The target is the ribosomal silencing factor RsfS from the Bacteroidota/Chlorobiota group.

Target sequence: MLASFCAKITEEKLAHEVLILNLTEIEVSPSDYFVICSCDSDVQIAAVVDEIMFECRESDIKKPRVEGLKGGTWVILDFFDVVVHVMHKKARDFYKLEKLWGDAVFSKLSKSGRTITIKNDELKSLLM

Starting nanobody, numbered sequentially along the chain: EVQLVESGGGLVQAGGSLRLSCVASGITLSPLLNAWYRQPPGNERDWVATIYPVITRYADSVKGRFTVSRDNAKNTLYLQMNSLEPEDTATYYCWDRYNQIWGQGTLVTVSS

This is the structural model for those sequences.
Amino acid sequence: MLASFCAKITEEKLAHEVLILNLTEIEVSPSDYFVICSCDSDVQIAAVVDEIMFECRESDIKKPRVEGLKGGTWVILDFFDVVVHVMHKKARDFYKLEKLWGDAVFSKLSKSGRTITIKNDELKSLLM
Amino acid sequence: EVQLVESGGGLVQAGGSLRLSCVASGITLSPLLNAWYRQPPGNERDWVATIYPVITRYADSVKGRFTVSRDNAKNTLYLQMNSLEPEDTATYYCWDRYNQIWGQGTLVTVSS
């Protein structure tokens, strides 16, 4: 699954607050999945982007369209069906992108790399 | 009352240009995410463009011809449409994700 593939790479590059949002139940969503992660610096953002691009090449995955890299605070990798949001932590906290899509199905990665759906009190806390 | 109102639609010859406006009232347009969608006659609503604070994203069918922009001072979202083709004929809707509301739509008809 492309979304979990990208999410694993962001964690390997030490991004944090990594979420997978399933938008497929949302009627007019512009994509099927978002991956959202937080980075501490523009250098780390660039490193995450570079690693995703490298791993796509090595796995014969069509490269995404990359936008926002020169700004250094919020970059997207647009695979059409999957959009990866690589955000500086300050932009993540200010815009609260995950709240905007609160009707999505939220998942995270376990320590073993498995996708775990976020439910109940954890979901409520995340969307507060 | 919160609402979005589109305007600027009309009849235009192929190759022409139109500028659509979407004015928000009762709320401030979200600085995070706004979008344009269109519904061709007899078809489902299709995504056209999305604007984020620092980036824009376009459907392949309109990239290079359409430009989305936002004027926060006027609380207005714009869609500049150039090099219009008959296939662009549709009712165009603006959408604000934060408030989960749609505009009424504005009809664009492109004739050959």
């Amino acid at each position: 699954m492309l979304a979990s593939f990208c999410a694993k790479i962001t964690e390997e590059k030490l991004a944090h607050e990594v979420l997978i949002l399933n938008l497929t139940e949302i009627e007019v969503s512009p994509s099927d999945y978002f991956v959202i992660c937080s980075c501490d610096s523009d250098v780390q953002i660039a490193a995450v982007v570079d690693e995703i691009m490298f791993e796509c090449r090595e796995s014969d995955i069509k490269k995404p369209r990359v936008e926002g890299l020169k700004g250094g605070t919020w970059v997207i990798l647009d695979f059409f069906d999957v959009v990866v949001h690589v955000m500086h932590k300050k932009a993540r906290d200010f815009y609260k992108l995950e709240k905007l899509w609160g009707d999505a199905v939220f998942s995270k990665l376990s320590k073993s790399g498995r996708t775990i759906t976020i439910k109940n009190d954890e979901l409520k806390s995340l969307l507060m | 009352e919160v609402q979005l109102v589109e305007s600027g639609g009309g009849l235009v010859q192929a190759g022409g240009s139109l500028r659509l406006s979407c004015v928000a009232s009762g709320i401030t347009l979200s600085p995070l995410l706004n979008a344009w969608y269109r519904q061709p006659p007899g078809n489902e609503r299709d995504w056209v463009a999305t604007i984020y604070p620092v980036i824009t994203r376009y459907a392949d069918s309109v990239k290079g011809r359409f430009t989305v922009s936002r004027d926060n001072a006027k609380n207005t979202l714009y869609l500049q449409m150039n090099s219009l083709e008959p296939e662009d004929t549709a009712t165009y809707y603006c959408w604000d994700r934060y408030n989960q509301i749609w505009g009424q739509g504005t009809l664009v008809t492109v004739s050959s």

All structures and binding outcomes here are computed, not measured.

What does P53→Y do in the nanobody's CDR2? It is predicted to boost binding greatly, and this variant becomes the parent sequence. Proline rests against the target's W74 and Y95, whereas tyrosine lies against W74 and I76 and hydrogen-bonds to the W74 backbone. The pose also shifts, moving the binder's Y52 off W74 and onto the target's P30, F34 and W101, so part of the gain may be indirect.

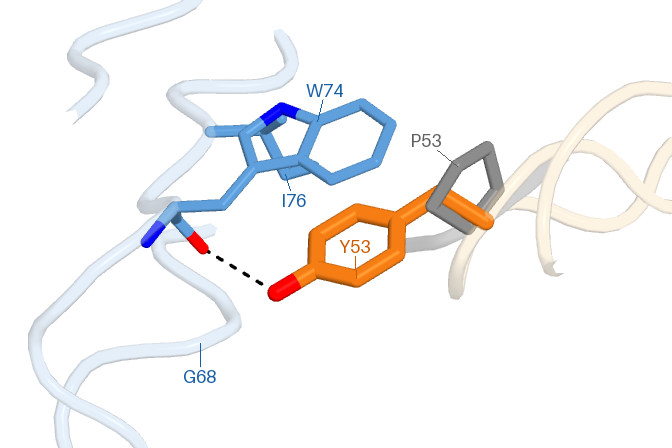
P53→Y near target G68, W74 and I76, with the old binder overlaid on the new pose, the old side chain gray, the new one orange and target residues blue. Only one of the repeated predictions is pictured each time, with dashes for its possible hydrogen bonds; some don't hold up in repeat predictions, and the text doesn't count them.

How does a smaller ring next door fare, with Y52→H? The variant ranks far lower. Tyrosine touches the target's P30, F34, H85 and W101, while histidine keeps only F34, probably because it is too short and polar for this largely hydrophobic patch.

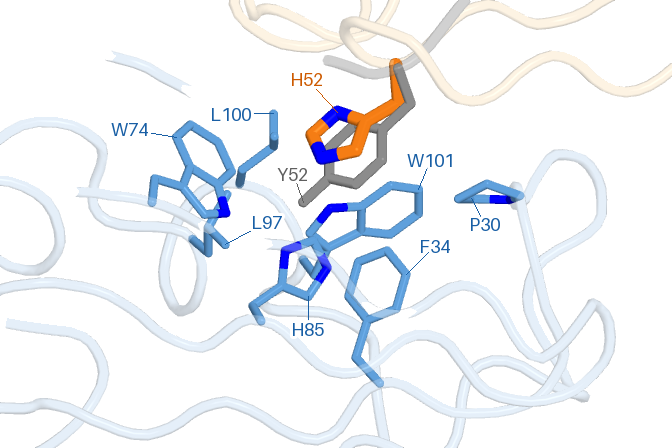
Y52→H among target residues including P30, F34, H85 and W101.

What if P31→E puts a charge in CDR1? Predicted binding is reduced. Glutamate keeps proline's contact with target Y95 and adds a salt bridge to K70, but the binder loses contacts at target L100 and I76, along with the hydrogen bond to W74. These losses may outweigh the new ion pair.

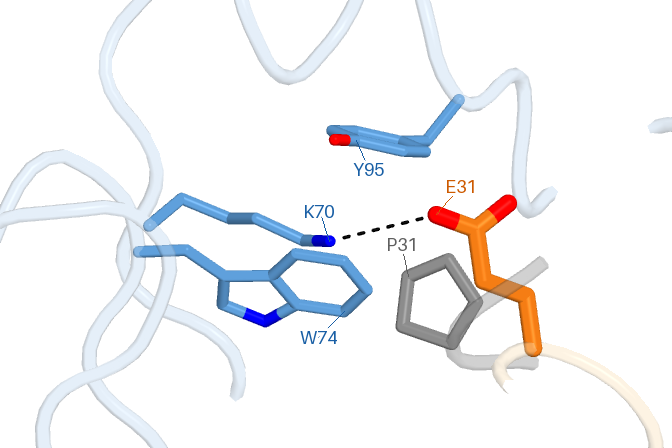
P31→E beside target K70, W74 and Y95.

And if R57→I takes a charge out of CDR2? This is predicted to be strongly deleterious. Arginine forms a salt bridge with target D78 and hydrogen-bonds to the backbones of P30 and F80. An isoleucine side chain can do neither, a plausible cause, although the variant cannot be placed reliably on the target.

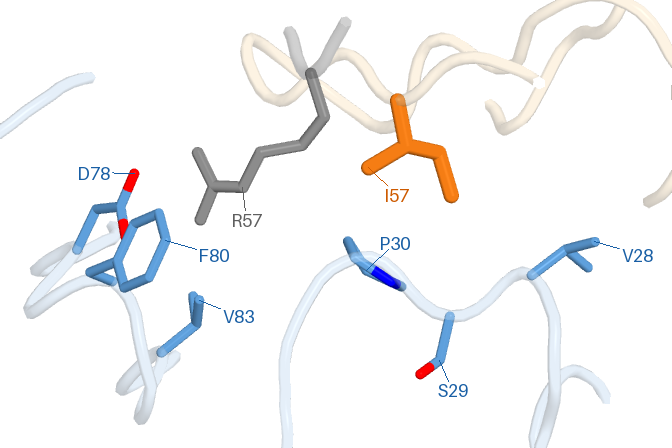
R57→I with target residues including P30, D78 and F80.

What comes of combining Y52→H and I55→F in CDR2 with R97→Y in CDR3? Predicted binding falls sharply, and no dependable model of the complex emerges. In the parent sequence, I55 sits against target I76 and V83, while R97 lies along target L100 and W101 and pairs with D103. Y52→H already ranks far lower alone, so the other two mutations cannot be judged.

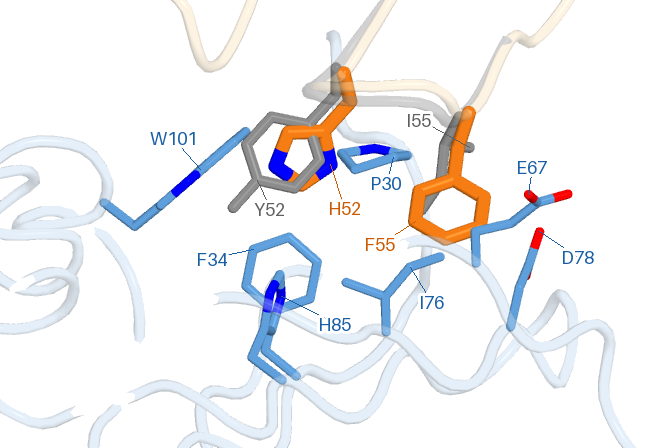
Y52→H and I55→F, overlaid on the earlier pose, near target F34, I76, H85 and W101.

Suppose Y53→K trades a CDR2 ring for a flexible chain: what follows? The mutation is predicted to be about neutral, and the parent sequence keeps tyrosine. Lysine loses the hydrogen bond to target W74 but still lies against W74 and I76. Reaching that surface seems to matter more than the ring or the bond.

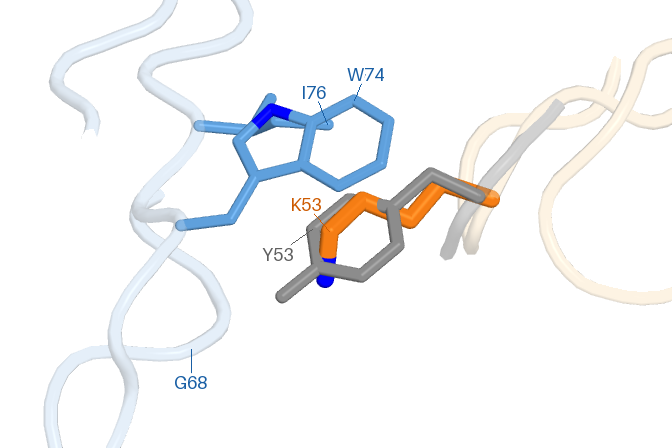
Y53→K beside target G68, W74 and I76.

What does extra bulk do in CDR2, with T50→Y? The variant is predicted to bind more weakly. Threonine only grazes target V28, whereas tyrosine covers V28, S29 and P30 and hydrogen-bonds to the S29 backbone. However, the binder's R57 loses its packing against target P30 and its bond to F80, suggesting that the two side chains compete for room.

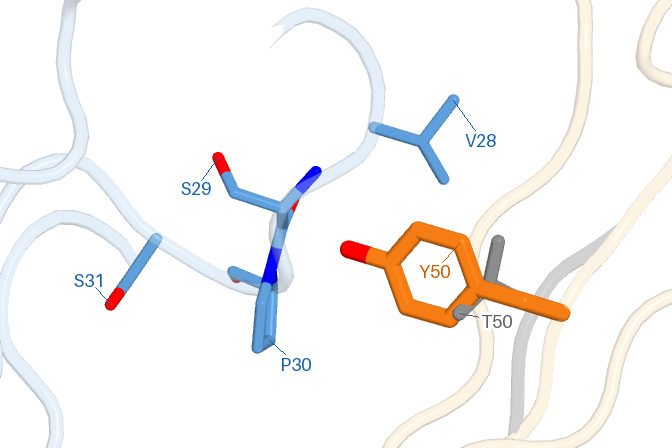
T50→Y along target V28, S29, P30 and S31.

How does Y98→E in CDR3 compare? Predicted binding is improved, and the mutation joins the parent sequence. Tyrosine leans on target L100, which glutamate hardly reaches, so the local contacts do not explain the gain. It may arise elsewhere: the binder's P31 now meets target L69, its framework W47 meets target E27, and its T50 hydrogen-bonds to the target's V28 backbone.

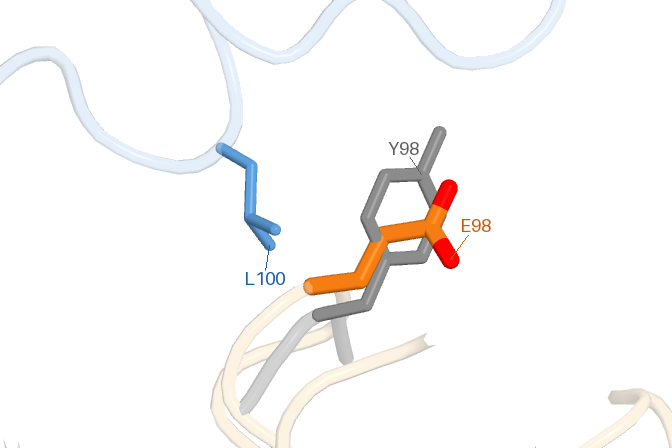
Y98→E next to target L100.

On this new background, what is the effect of R57→V? It is predicted to diminish binding. Valine still touches target P30, but the salt bridge to D78 and the backbone hydrogen bonds disappear, and the binder's Y37 leaves target V28. A small hydrophobic contact apparently does not repay these losses.

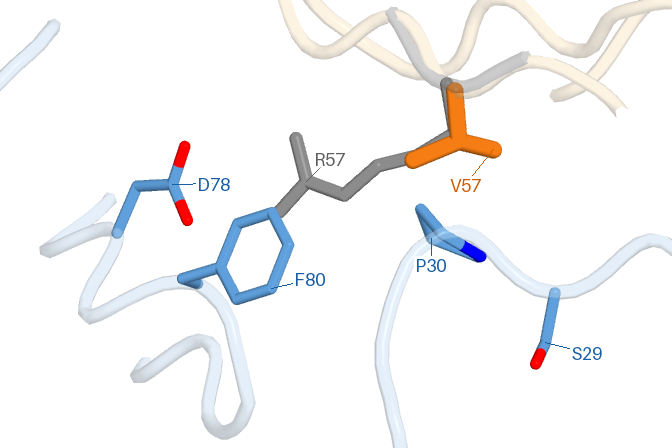
R57→V near target S29, P30, D78 and F80.

What about an aliphatic side chain in place of a ring, with Y52→L? The variant ranks lower. Leucine holds on to target P30 and F34 but misses W101 and H85, to which tyrosine now also hydrogen-bonds. Hydrophobic character seems to supply only part of what tyrosine offers.

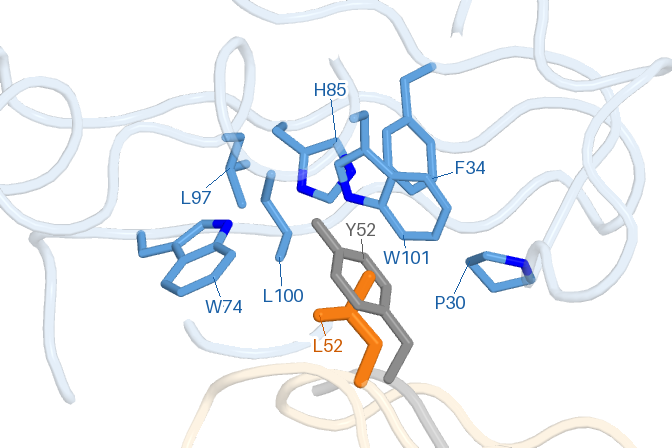
Y52→L among target residues including P30, F34, H85 and W101.

Where do Y53→R, R57→N and R97→K lead when made together? The variant is predicted to bind more tightly, and all three mutations enter the parent sequence. R53 preserves the contacts with target W74 and I76, including the W74 hydrogen bond, while letting go of G68 and L69. K97 loses a backbone bond to target L100 but keeps the packing against L100 and W101 and the salt bridge to D103.

N57 gives up arginine's polar contacts and merely brushes target S29 and P30, while the binder's I55 gains a contact with P30. These changes do not readily explain the improvement, and no single mutation can take the credit. They do show that arginine at 57 is dispensable in this combination.

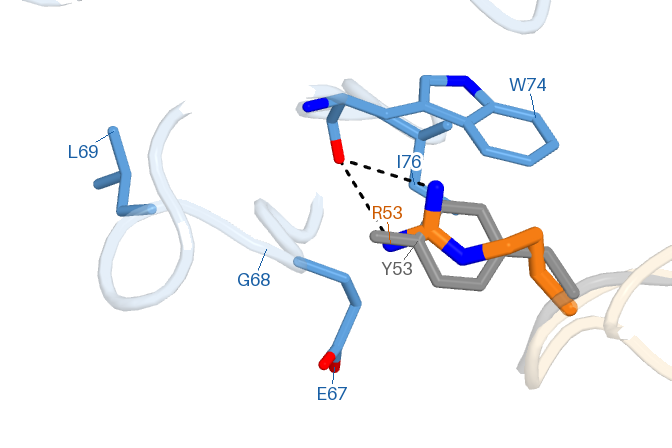
Y53→R beside target E67, G68, L69, W74 and I76.

What happens when K97→W places a large aromatic in CDR3? Predicted binding is greatly reduced, and the bound arrangement is uncertain. Lysine offers a hydrocarbon stem to target L100 and W101 and a positive tip to D103. Tryptophan cannot form that salt bridge, and its bulk may also fit poorly.

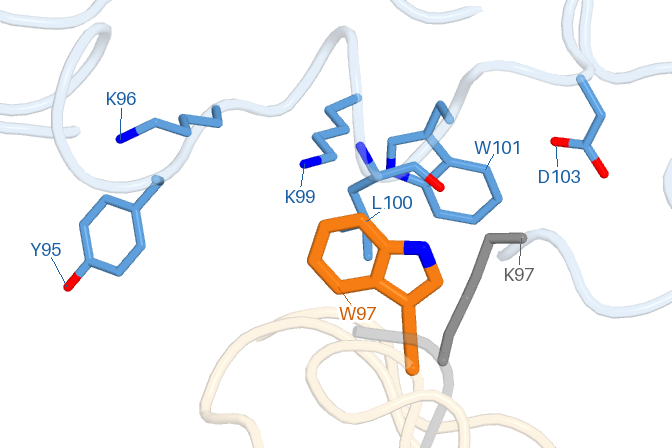
K97→W, overlaid on the earlier pose, near target L100, W101 and D103.

How does Y52→H behave now that its neighbors have changed? It is again predicted to be strongly deleterious. Histidine touches target P30 and F34 but loses H85 and W101, and the binder's K97 loses its salt bridge to target D103. The preference for tyrosine thus holds in both backgrounds.

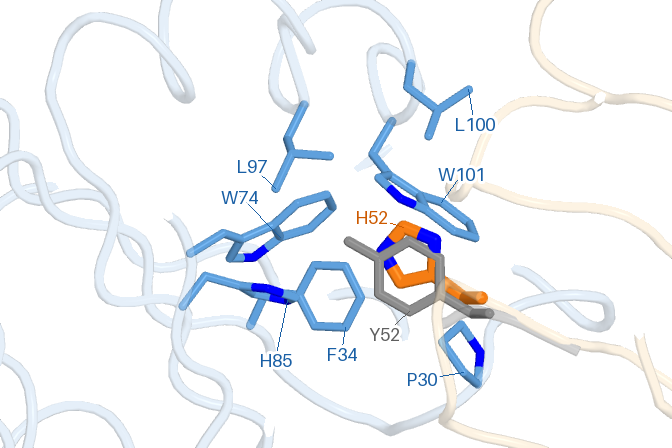
Y52→H with surrounding target residues, including P30, F34, H85 and W101.

And an amide at the same position, Y52→N? This variant ranks far lower, with no trustworthy placement on the target. Asparagine can form hydrogen bonds, but it probably lacks the length and nonpolar surface with which tyrosine spans target P30, F34, H85 and W101.

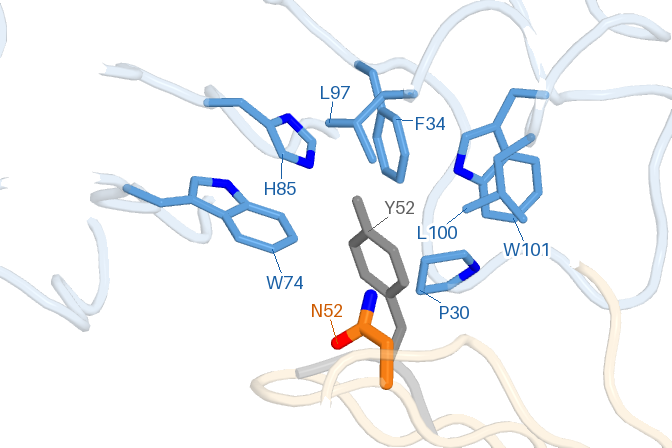
Y52→N, overlaid on the earlier pose, near target P30, F34, H85 and W101.

What does a change of branching do, with L32→I in CDR1? It is predicted to diminish binding. Isoleucine keeps leucine's contacts with target W74 and L100 and adds Y95. Yet the binder's P31 comes away from W74 and Y95, and its Y37 from target V28, so branching nearer the backbone may alter how the nanobody sits.

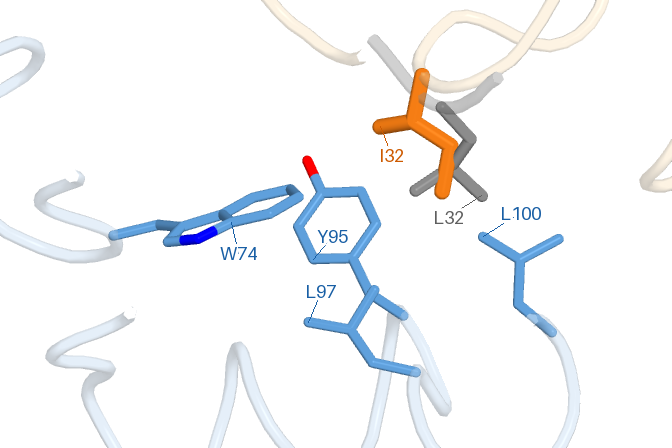
L32→I among target W74, Y95, L97 and L100.

What if A35→L enlarges a side chain at the end of CDR1? Predicted binding is reduced, and alanine stays. Leucine makes contact with target V28, which alanine scarcely reaches, but the binder's Y37 loses V28 and its P31 loses target W74 and Y95. The larger side chain appears to displace existing contacts.

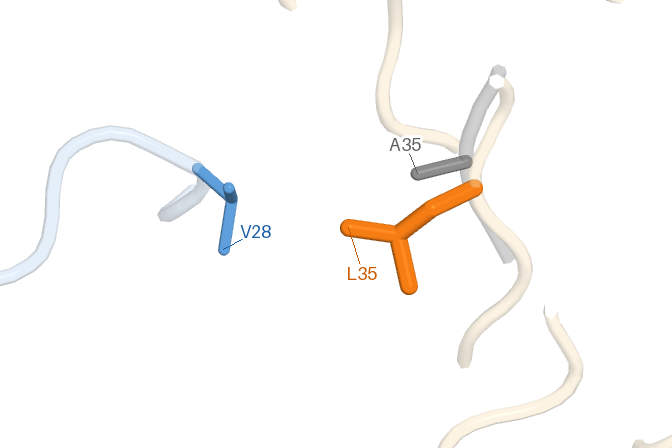
A35→L next to target V28.

The best design overall carries P53→R, R57→N, R97→K and Y98→E. It ranks far higher than the starting nanobody, and its interface is predicted with confidence.

Final sequence: EVQLVESGGGLVQAGGSLRLSCVASGITLSPLLNAWYRQPPGNERDWVATIYRVITNYADSVKGRFTVSRDNAKNTLYLQMNSLEPEDTATYYCWDKENQIWGQGTLVTVSS

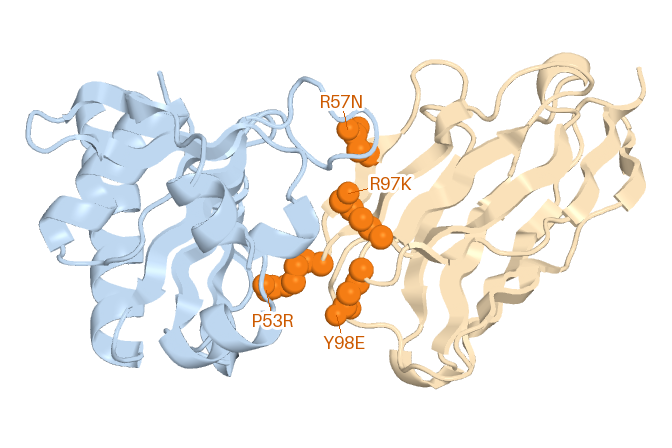
The final complex, with the target pale blue, the binder pale orange and the side chains that differ from the start as orange spheres.

So what does RsfS want from a binder? In CDR2, the predictions favor tyrosine at 52, spanning target P30, F34, H85 and W101, and a long side chain at 53 that reaches target W74 and I76. Beside them, I55 covers target P30, I76, D78 and V83. In CDR3, they favor lysine or arginine at 97, lying along target L100 and W101 and pairing with D103, and glutamate over tyrosine at 98. The binder's P31 and L32 hold the surface around target W74, while its Y37, W47, T50 and W95 surround target V28.

The predictions disfavor smaller residues at 52, isoleucine or valine at 57, tryptophan at 97, glutamate at 31 and isoleucine at 32. They also argue against added bulk at 35 or 50, where a new contact comes at the expense of existing ones.